Designing a minibinder for a staphylococcal DNA methyltransferase

The surface this binder covers joins a short helix and its flanking loops with a second helical patch and a loop rich in arginine. It belongs to methylated-DNA--[protein]-cysteine S-methyltransferase, a DNA repair protein from Staphylococcus edaphicus. All structures here are modelled, and each outcome rests on a computed interface score that no experiment has confirmed.

Target sequence: MKKVYYDHFIYQGKAIYVYVSDNGLVFVSSLDEPNEIHMYIHNIDIVQNNAKTSYFINSIKAYLNHGQVCQNIELDLGDATDFQKRVWRTLLTVPYGNTATYTEIAQHINQPTAVRAVANAIGKNPFLIVVPCHKIIGKNGDLRGFRAGLTLKQHLLNLEHNSTTNSSAV

Starting binder, 68 residues: NFLDNMPDDEDLREEYQRLGLKALNKILEKVSGERAYKIFDKASEYLRENIGKISEEEFSKYVDELLQ

Predicted starting complex, target first:
């Protein structure tokens, strides 16, 4: 049974749960969803531990509150396939404040016909916010989907667009 | 197992995830440990086989039956 440490923080009245192992970030929850990890990862022993999680939580909070890029976050990729790893790493290359389409991601990994598989891998992203699946949208600007809901997706997009002019005062 | 059953179709995948989470929360309100996982696995399999063909109410009733 894998040891997983967690803690949470409050963002605009909602809890975000952050889970780490000795190998890095394991999972970031949807708003107010403390059980959600069990849909994605099995056979884990979950223990609350601020010291193990504080670095990861502080990085996510800096992004949410100050528009700082989540860089140098070690990811525990677990049983992720090579294809999933390639897709998620490509998401990390989308510049702050920018978006990309699912087709553009498929092109970047040199598999331009694999758009459905790319969308599937994006939908299985366990690292919300840190691996920025919220930046991937439809050609017409359609948000399509997001595990934590389209309101948060739009909020994250607005945050990145306006961070230099909006400041964390909002 | 839940992830292994996830549909390829984007609209069905989103509904599967949403209904799966509702089922998990309901299950964990009543049971814990290995039994909760066994019930969730059954619910996930049923959901995969029927996603796009059943209502949220029908699925909720199936989960209730598993919890009896």
């Amino acid at each position: 049974m894998k040891k997983v440490y967690y803690d949470h923080f409050i963002y605009q009245g909602k809890a975000i749960y952050v889970y780490v192992s000795d190998n890095g970030l394991v999972f970031v929850s949807s708003l107010d969803e403390p059980n959600e990890i069990h849909m994605y990862i099995h056979n884990i022993d979950i223990v609350q531990n601020n010291a193990k999680t504080s670095y990861f939580i502080n990085s996510i909070k800096a992004y949410l509150n100050h528009g700082q890029v989540c860089q140098n976050i070690e990811l525990d990729l677990g049983d992720a396939t090579d294809f999933q790893k390639r897709v998620w790493r490509t998401l990390l290359t989308v510049p702050y404040g920018n978006t990309a389409t699912y087709t553009e991601i498929a092109q970047h990994i040199n598999q331009p016909t694999a758009v459905r598989a790319v969308a599937n891998a994006i939908g299985k992203n366990p690292f919300l916010i840190v691996v920025p699946c919220h930046k991937i949208i439809g050609k017409n600007g359609d948000l399509r989907g997001f595990r934590a809901g389209l309101t948060l997706k739009q909020h994250l997009l607005n945050l990145e667009h306006n961070s230099t002019t909006n400041s964390s005062a909002v | 197992n839940f992830l292994d059953n996830m549909p390829d179709d984007e609209d069905l995948r989103e509904e599967y995830q949403r209904l799966g989470l509702k089922a998990l929360n309901k299950i964990l309100e009543k049971v814990s440990g290995e039994r909760a996982y066994k019930i969730f696995d059954k619910a996930s399999e049923y959901l995969r086989e029927n996603i796009g063909k059943i209502s949220e109410e029908e699925f909720s009733k199936y989960v209730d039956e598993l919890l009896q």

Each design makes one or two swaps in the incumbent, the best binder so far, and is compared with it.

Design 1. Binder Asp8, in the opening loop, grazes target Asn120, while Leu28 in helix 1 rests on target Asn35. What does D8N/L28K do? Prediction: The design is inferior by the score, and the starting binder stays. Asn8 gains a hydrogen bond to Asn120, and Lys28 still lies against Asn35. Leucine may make the better cover there, but the two swaps cannot be separated.

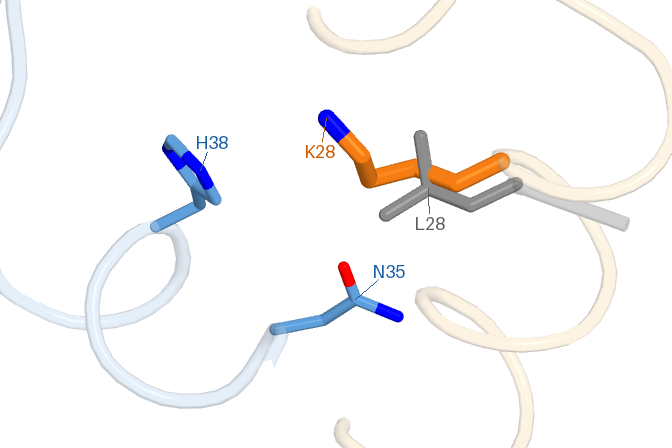
L28K near target Asn35 and His38, with the old side chain gray, the new one orange and target residues blue. Dashes in these pictures mark polar contacts in a single prediction; the discussion ignores those that don't recur across predictions.

Design 2. Binder Asn25 in helix 1 hydrogen-bonds to target Glu33 and Asn35, and Tyr37 in helix 2 both hydrogen-bonds to and leans on target His38. How does N25W/Y37L fare? Prediction: By the score it is far inferior. Trp25 keeps the Glu33 bond and meets Pro34 but loses Asn35, while Leu37 touches His38 without a hydroxyl to bond with. Binder Gln17 also loses its bond to the target's Gly123 backbone, and binder Leu24 leaves His38. Together the swaps probably loosen a close polar fit.

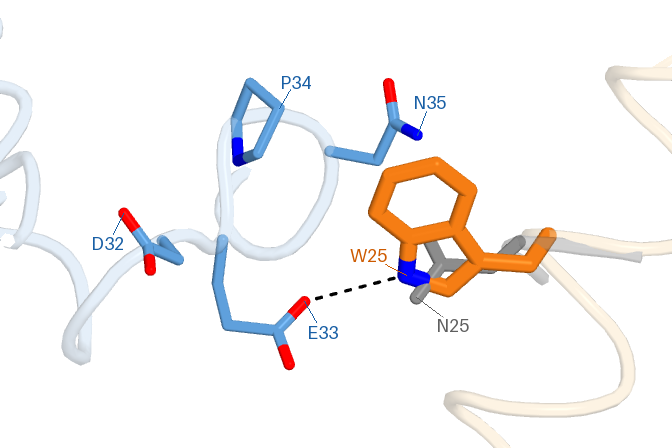
N25W beside target Glu33, Pro34 and Asn35.

Design 3. Binder Gln17, in helix 1, hydrogen-bonds to target Tyr40 and the Gly123 backbone. What follows from Q17P? Prediction: The score finds it inferior. Pro17 only brushes Met39. Binder Asn1 gains a bond to target His42, but binder Glu10 and Leu24 stop packing against Arg144 and His38, respectively. Proline has little reach and lacks a backbone amide hydrogen, so it likely unsettles the helix as well.

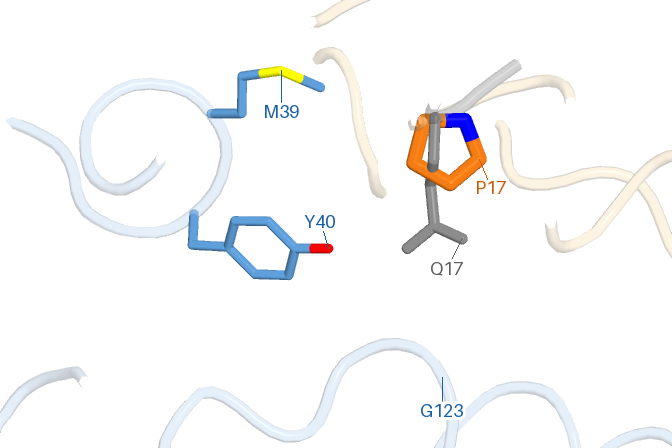
Q17P with target Met39, Tyr40 and Gly123.

Design 4. Binder Leu3, in the opening loop, nestles against target Tyr40 and Lys124, and Tyr37 engages target His38. What is the effect of L3M/Y37R? Prediction: This design is far inferior by the score. The model cannot place it confidently, so there are no dependable new contacts to explain the drop or assign it to either swap.

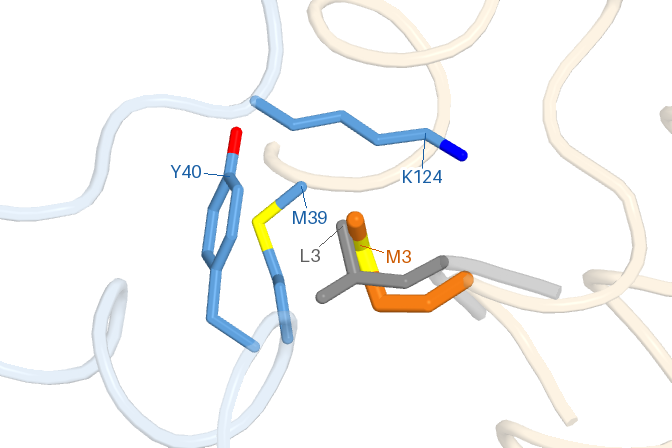
L3M near target Met39, Tyr40 and Lys124, with the two designs superimposed.

Design 5. In helix 1, binder Arg13 skims target Ala119 and Asn120, and Gly20 skims target Met39. How does R13F/G20A compare? Prediction: It is about level by the score, so the incumbent stays. Phe13 settles against Gly123, Gly145 and Phe146, while Ala20 remains marginal. Binder Phe2, Asp8 and Glu10 pick up contacts with Tyr40, Asn120 and Ala119, respectively, but Gln17 loses its Gly123 bond. Gains and losses may cancel.

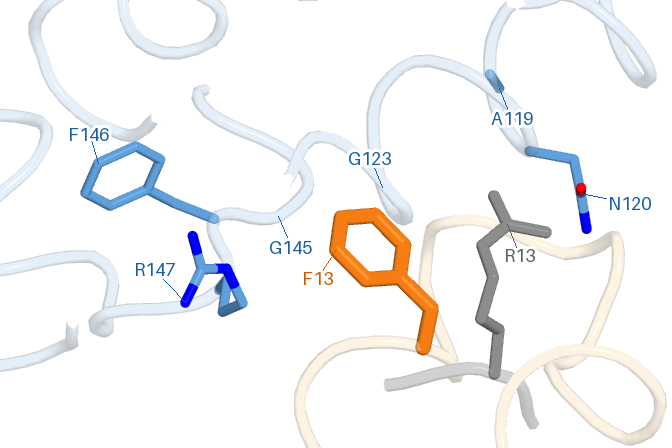
R13F among target Ala119, Asn120, Gly123, Gly145 and Phe146.

Design 6. Binder Pro7, in the loop, just reaches target Asn120, and Leu21 in helix 1 sits against target Glu33, Glu36 and Met39. What comes of P7I/L21N? Prediction: The result is far inferior by the score. The binder docks differently, with Asn21 hydrogen-bonding to target Gln68 and touching Gln71, and Ile7 making no lasting contact. Losing a hydrophobic anchor at 21 is a plausible cause, though removing proline may also alter the loop.

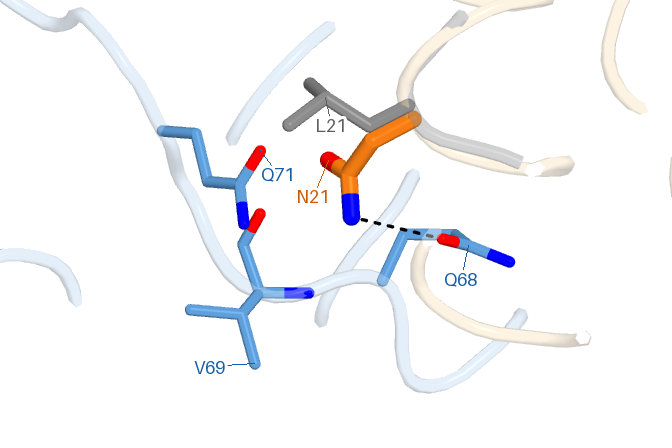
L21N with target Gln68, Val69 and Gln71, the two binders overlaid.

Design 7. Binder Glu10, in helix 1, lies along target Arg144 and forms a salt bridge with it, while Asn25 bonds to target Glu33 and Asn35. Where does E10S/N25A rank? Prediction: The score makes it far inferior, and no reliable binding arrangement emerges. Serine has no charge and alanine no polar side chain, so the pair may release both ends of the helix at once.

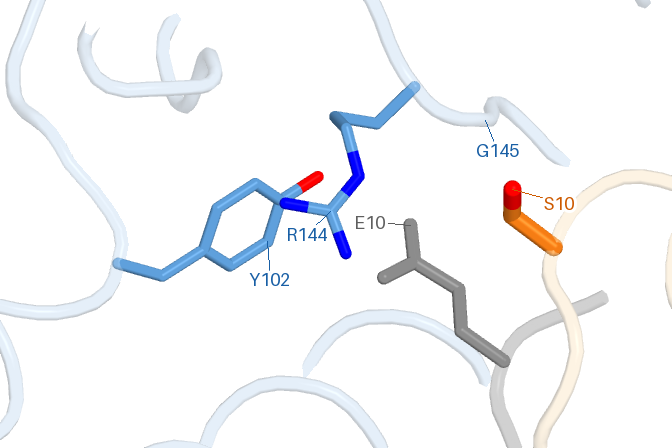
E10S near target Tyr102, Arg144 and Gly145.

Design 8. Binder Leu3 provides nonpolar contact with target Tyr40 and Lys124. What happens with L3R? Prediction: The score is essentially unchanged, and the swap is not kept. Arg3 hydrogen-bonds to the Tyr40 backbone and forms a salt bridge with target Asp79. These polar links seem to compensate for the lost packing.

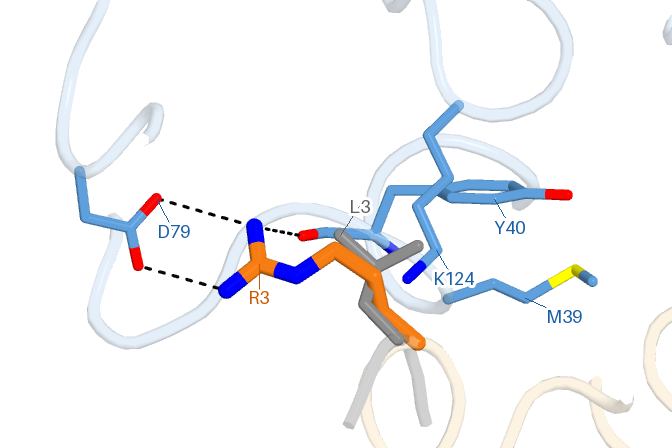
L3R with target Met39, Tyr40, Asp79 and Lys124.

Design 9. Binder Leu28 covers target Asn35. What does L28N do alone? Prediction: It proves inferior by the score. Asn28 still touches Asn35, so the contacts do not explain the difference. As with lysine earlier, a polar side chain may simply be a poorer cover than leucine.

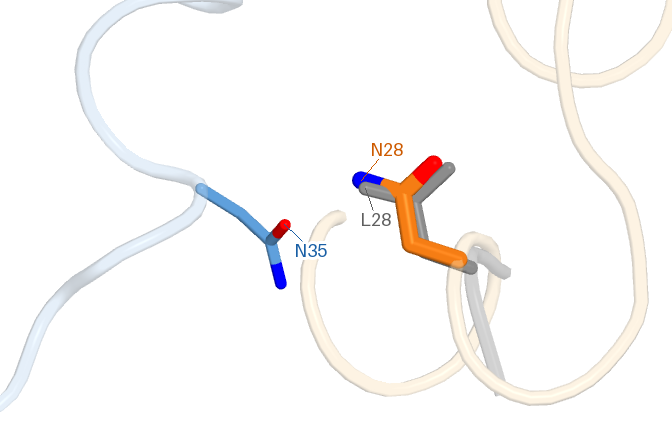
L28N next to target Asn35.

Design 10. Binder Gln17 links target Tyr40 and the Gly123 backbone through hydrogen bonds. How does Q17R perform? Prediction: It is superior by the score and becomes the incumbent. Arg17 gives up both bonds and packs against target Arg147. Despite their like charges, arginines can stack their flat ends. Set beside proline, this suggests that reach and helix compatibility matter more here than glutamine's particular bonds.

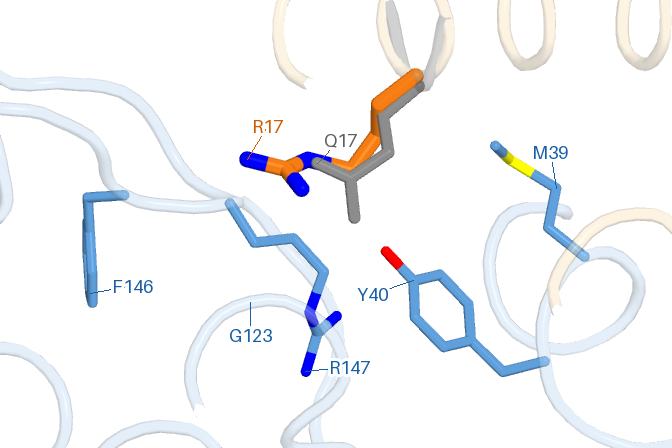
Q17R among target Met39, Tyr40, Gly123, Phe146 and Arg147.

Design 11. Neither binder Leu12 in helix 1 nor Phe59 in helix 3 touches the target consistently. What is the result of L12D/F59L? Prediction: The score rates it superior, and both swaps join Arg17 in the incumbent. The new residues also stay off the target, so their contacts offer no explanation. An indirect effect on the binder's fold or charge is possible.

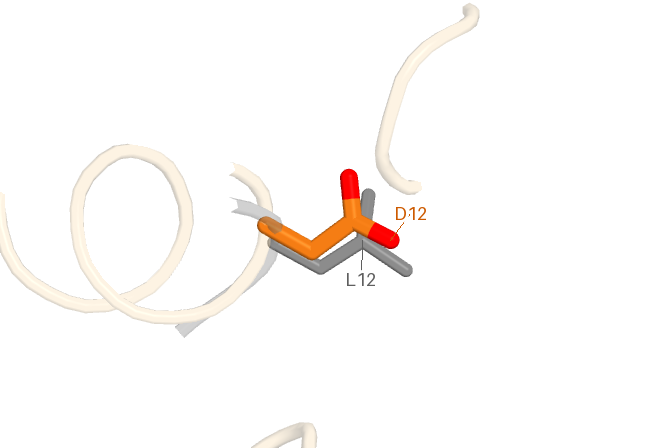
L12D, with no target residue close enough to be drawn.

Design 12. In the incumbent, binder Tyr37 bonds to target His38 and rests on His38 and His42, while Ser60 in helix 3 has no stable target contact. What does Y37Q/S60E change? Prediction: The two designs are roughly tied by the score, and the incumbent stays. Gln37 merely grazes His42, and Glu60 remains off the target. Binder Leu24 loses His38, while the backbone of binder Pro7 gains a bond to Asn120. Tyrosine thus appears dispensable in this setting, which cautions against blaming position 37 alone for earlier drops.

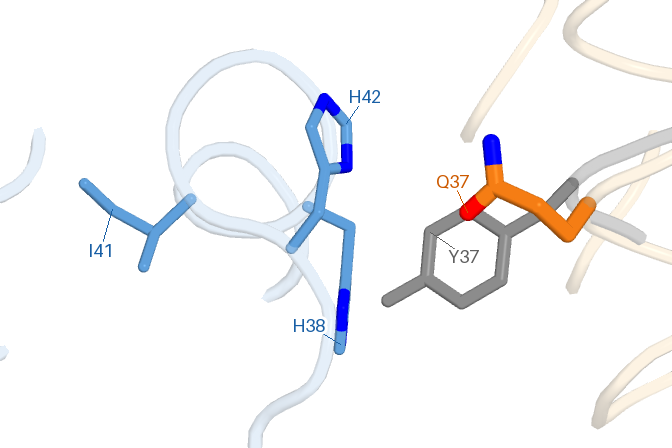
Y37Q beside target His38, Ile41 and His42.

Design 13. Binder Phe2, in the loop, lies on target Met39. Glu10 packs and pairs with target Arg144 and by now also bonds to the Gly145 backbone. How does F2Y/E10D rank? Prediction: The score scarcely moves, and neither swap is retained. Tyr2 still covers Met39, and the shorter Asp10 keeps only the salt bridge. An aromatic ring and a negative charge may be the essentials at these positions.

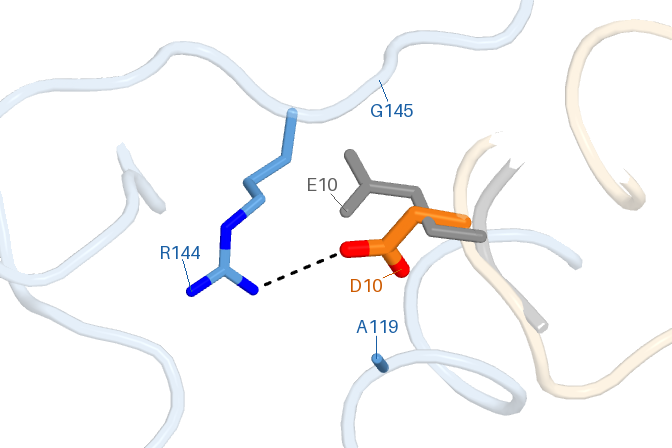
E10D near target Ala119, Arg144 and Gly145.

Design 14. Binder Leu3 contacts target Tyr40 and Lys124, with a backbone hydrogen bond to the latter, and Asp8 grazes target Asn120. What about L3M/D8Y? Prediction: This pair is inferior by the score. Met3 preserves leucine's contacts and Tyr8 adds packing against Asn120, so the contacts leave the decline unexplained. Both designs carrying Met3 fall behind, as do both that replace Asp8, but neither change is tested alone.

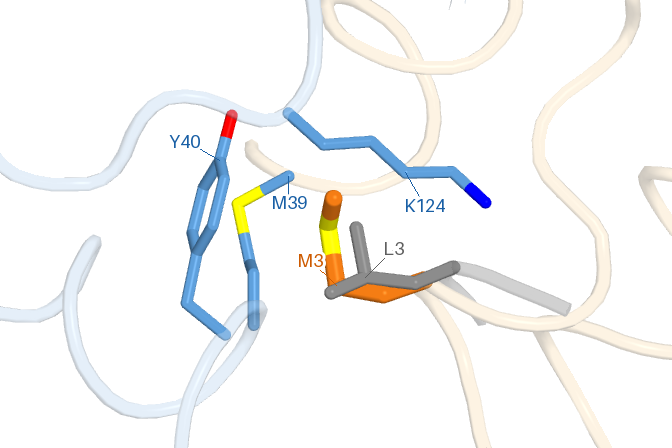
L3M with target Met39, Tyr40 and Lys124.

Design 15. Binder Met6, in the loop, touches target Lys124, and Arg17 lies against target Arg147. What does M6F/R17Y yield? Prediction: By the score it is superior, and it takes over as incumbent. Phe6 spreads across Asn120, Gly123 and Lys124. Tyr17 hydrogen-bonds to Glu36 and Tyr40 and packs against both, as well as Met39 and Arg147. Binder Leu28 also reaches His38. The rings probably fill the space between the target's patches more fully, though their separate contributions are unknown.

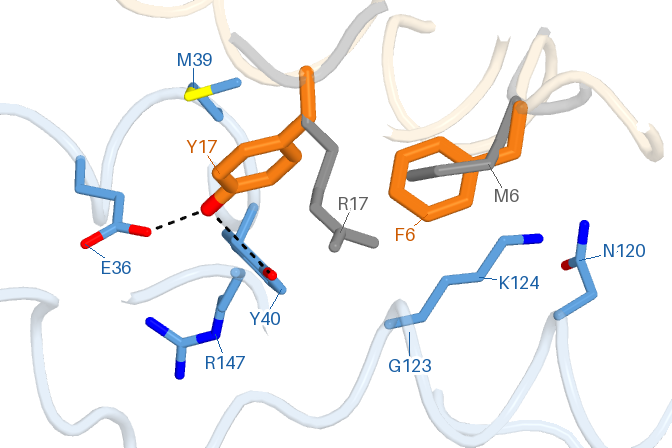
M6F/R17Y among target Glu36, Met39, Tyr40, Asn120, Gly123, Lys124 and Arg147.

Design 16. Binder Glu14 in helix 1 rests on target Gly145 and bonds to the Phe146 backbone, while Asp41 in helix 2 brushes target His42. How does E14Q/D41Y compare? Prediction: It is about equal by the score, leaving the incumbent in place. Gln14 keeps Gly145 but loses the backbone bond, and Tyr41 both bonds to and packs against His42. Binder Arg13 gains Asn120, while Glu10 and Leu28 lose their packing against Arg144 and His38, respectively. The exchange seems to balance out.

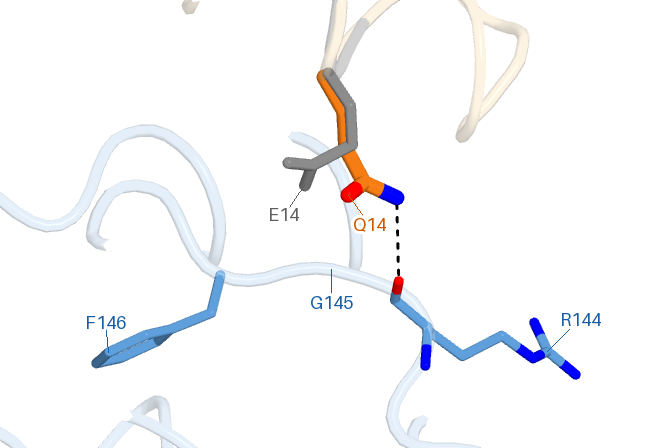
E14Q beside target Arg144, Gly145 and Phe146.

The best overall is design 15, which carries M6F/L12D/Q17Y/F59L relative to the start. It is far superior to the starting binder by the score, and its interface is predicted with confidence.

Final sequence: NFLDNFPDDEDDREEYYRLGLKALNKILEKVSGERAYKIFDKASEYLRENIGKISEEELSKYVDELLQ

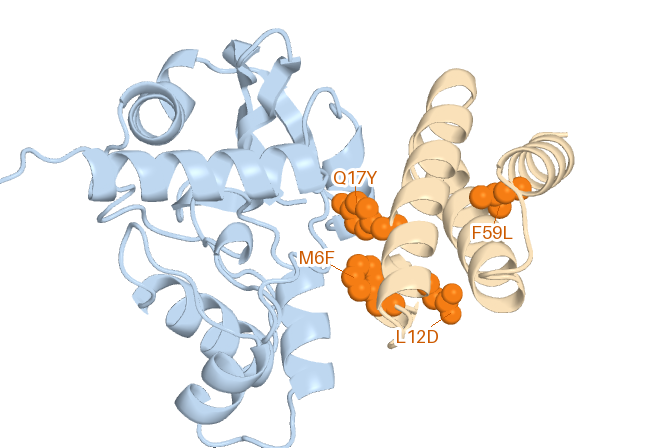
The final complex, with the target pale blue, the binder pale orange and the side chains that differ from the start as orange spheres.

For this target, the predictions favor a nonpolar surface around its Met39, supplied by binder Phe2, Leu21, Leu24 and Phe40, with Leu28 covering target Asn35 and His38. They favor a large side chain at binder position 17 that reaches target Arg147, best of all tyrosine paired with Phe6 over target Gly123 and Lys124. Polar contacts flank this centre: an acidic residue at binder position 10 faces target Arg144, Glu14 meets the target's Phe146 backbone, and Asn25 bonds to target Glu33 and Asn35. Binder position 3 accepts leucine or arginine, and Tyr37 contacts target His38 but can be replaced in at least one setting.

The predictions argue against proline at 17 and a polar residue at 28. Less certainly, since the evidence comes from paired swaps, they discourage replacing Leu21 or Asn25, removing the charge at 10 or Asp8 from the loop, and placing methionine at 3. Extra contacts alone do not assure stronger predicted binding.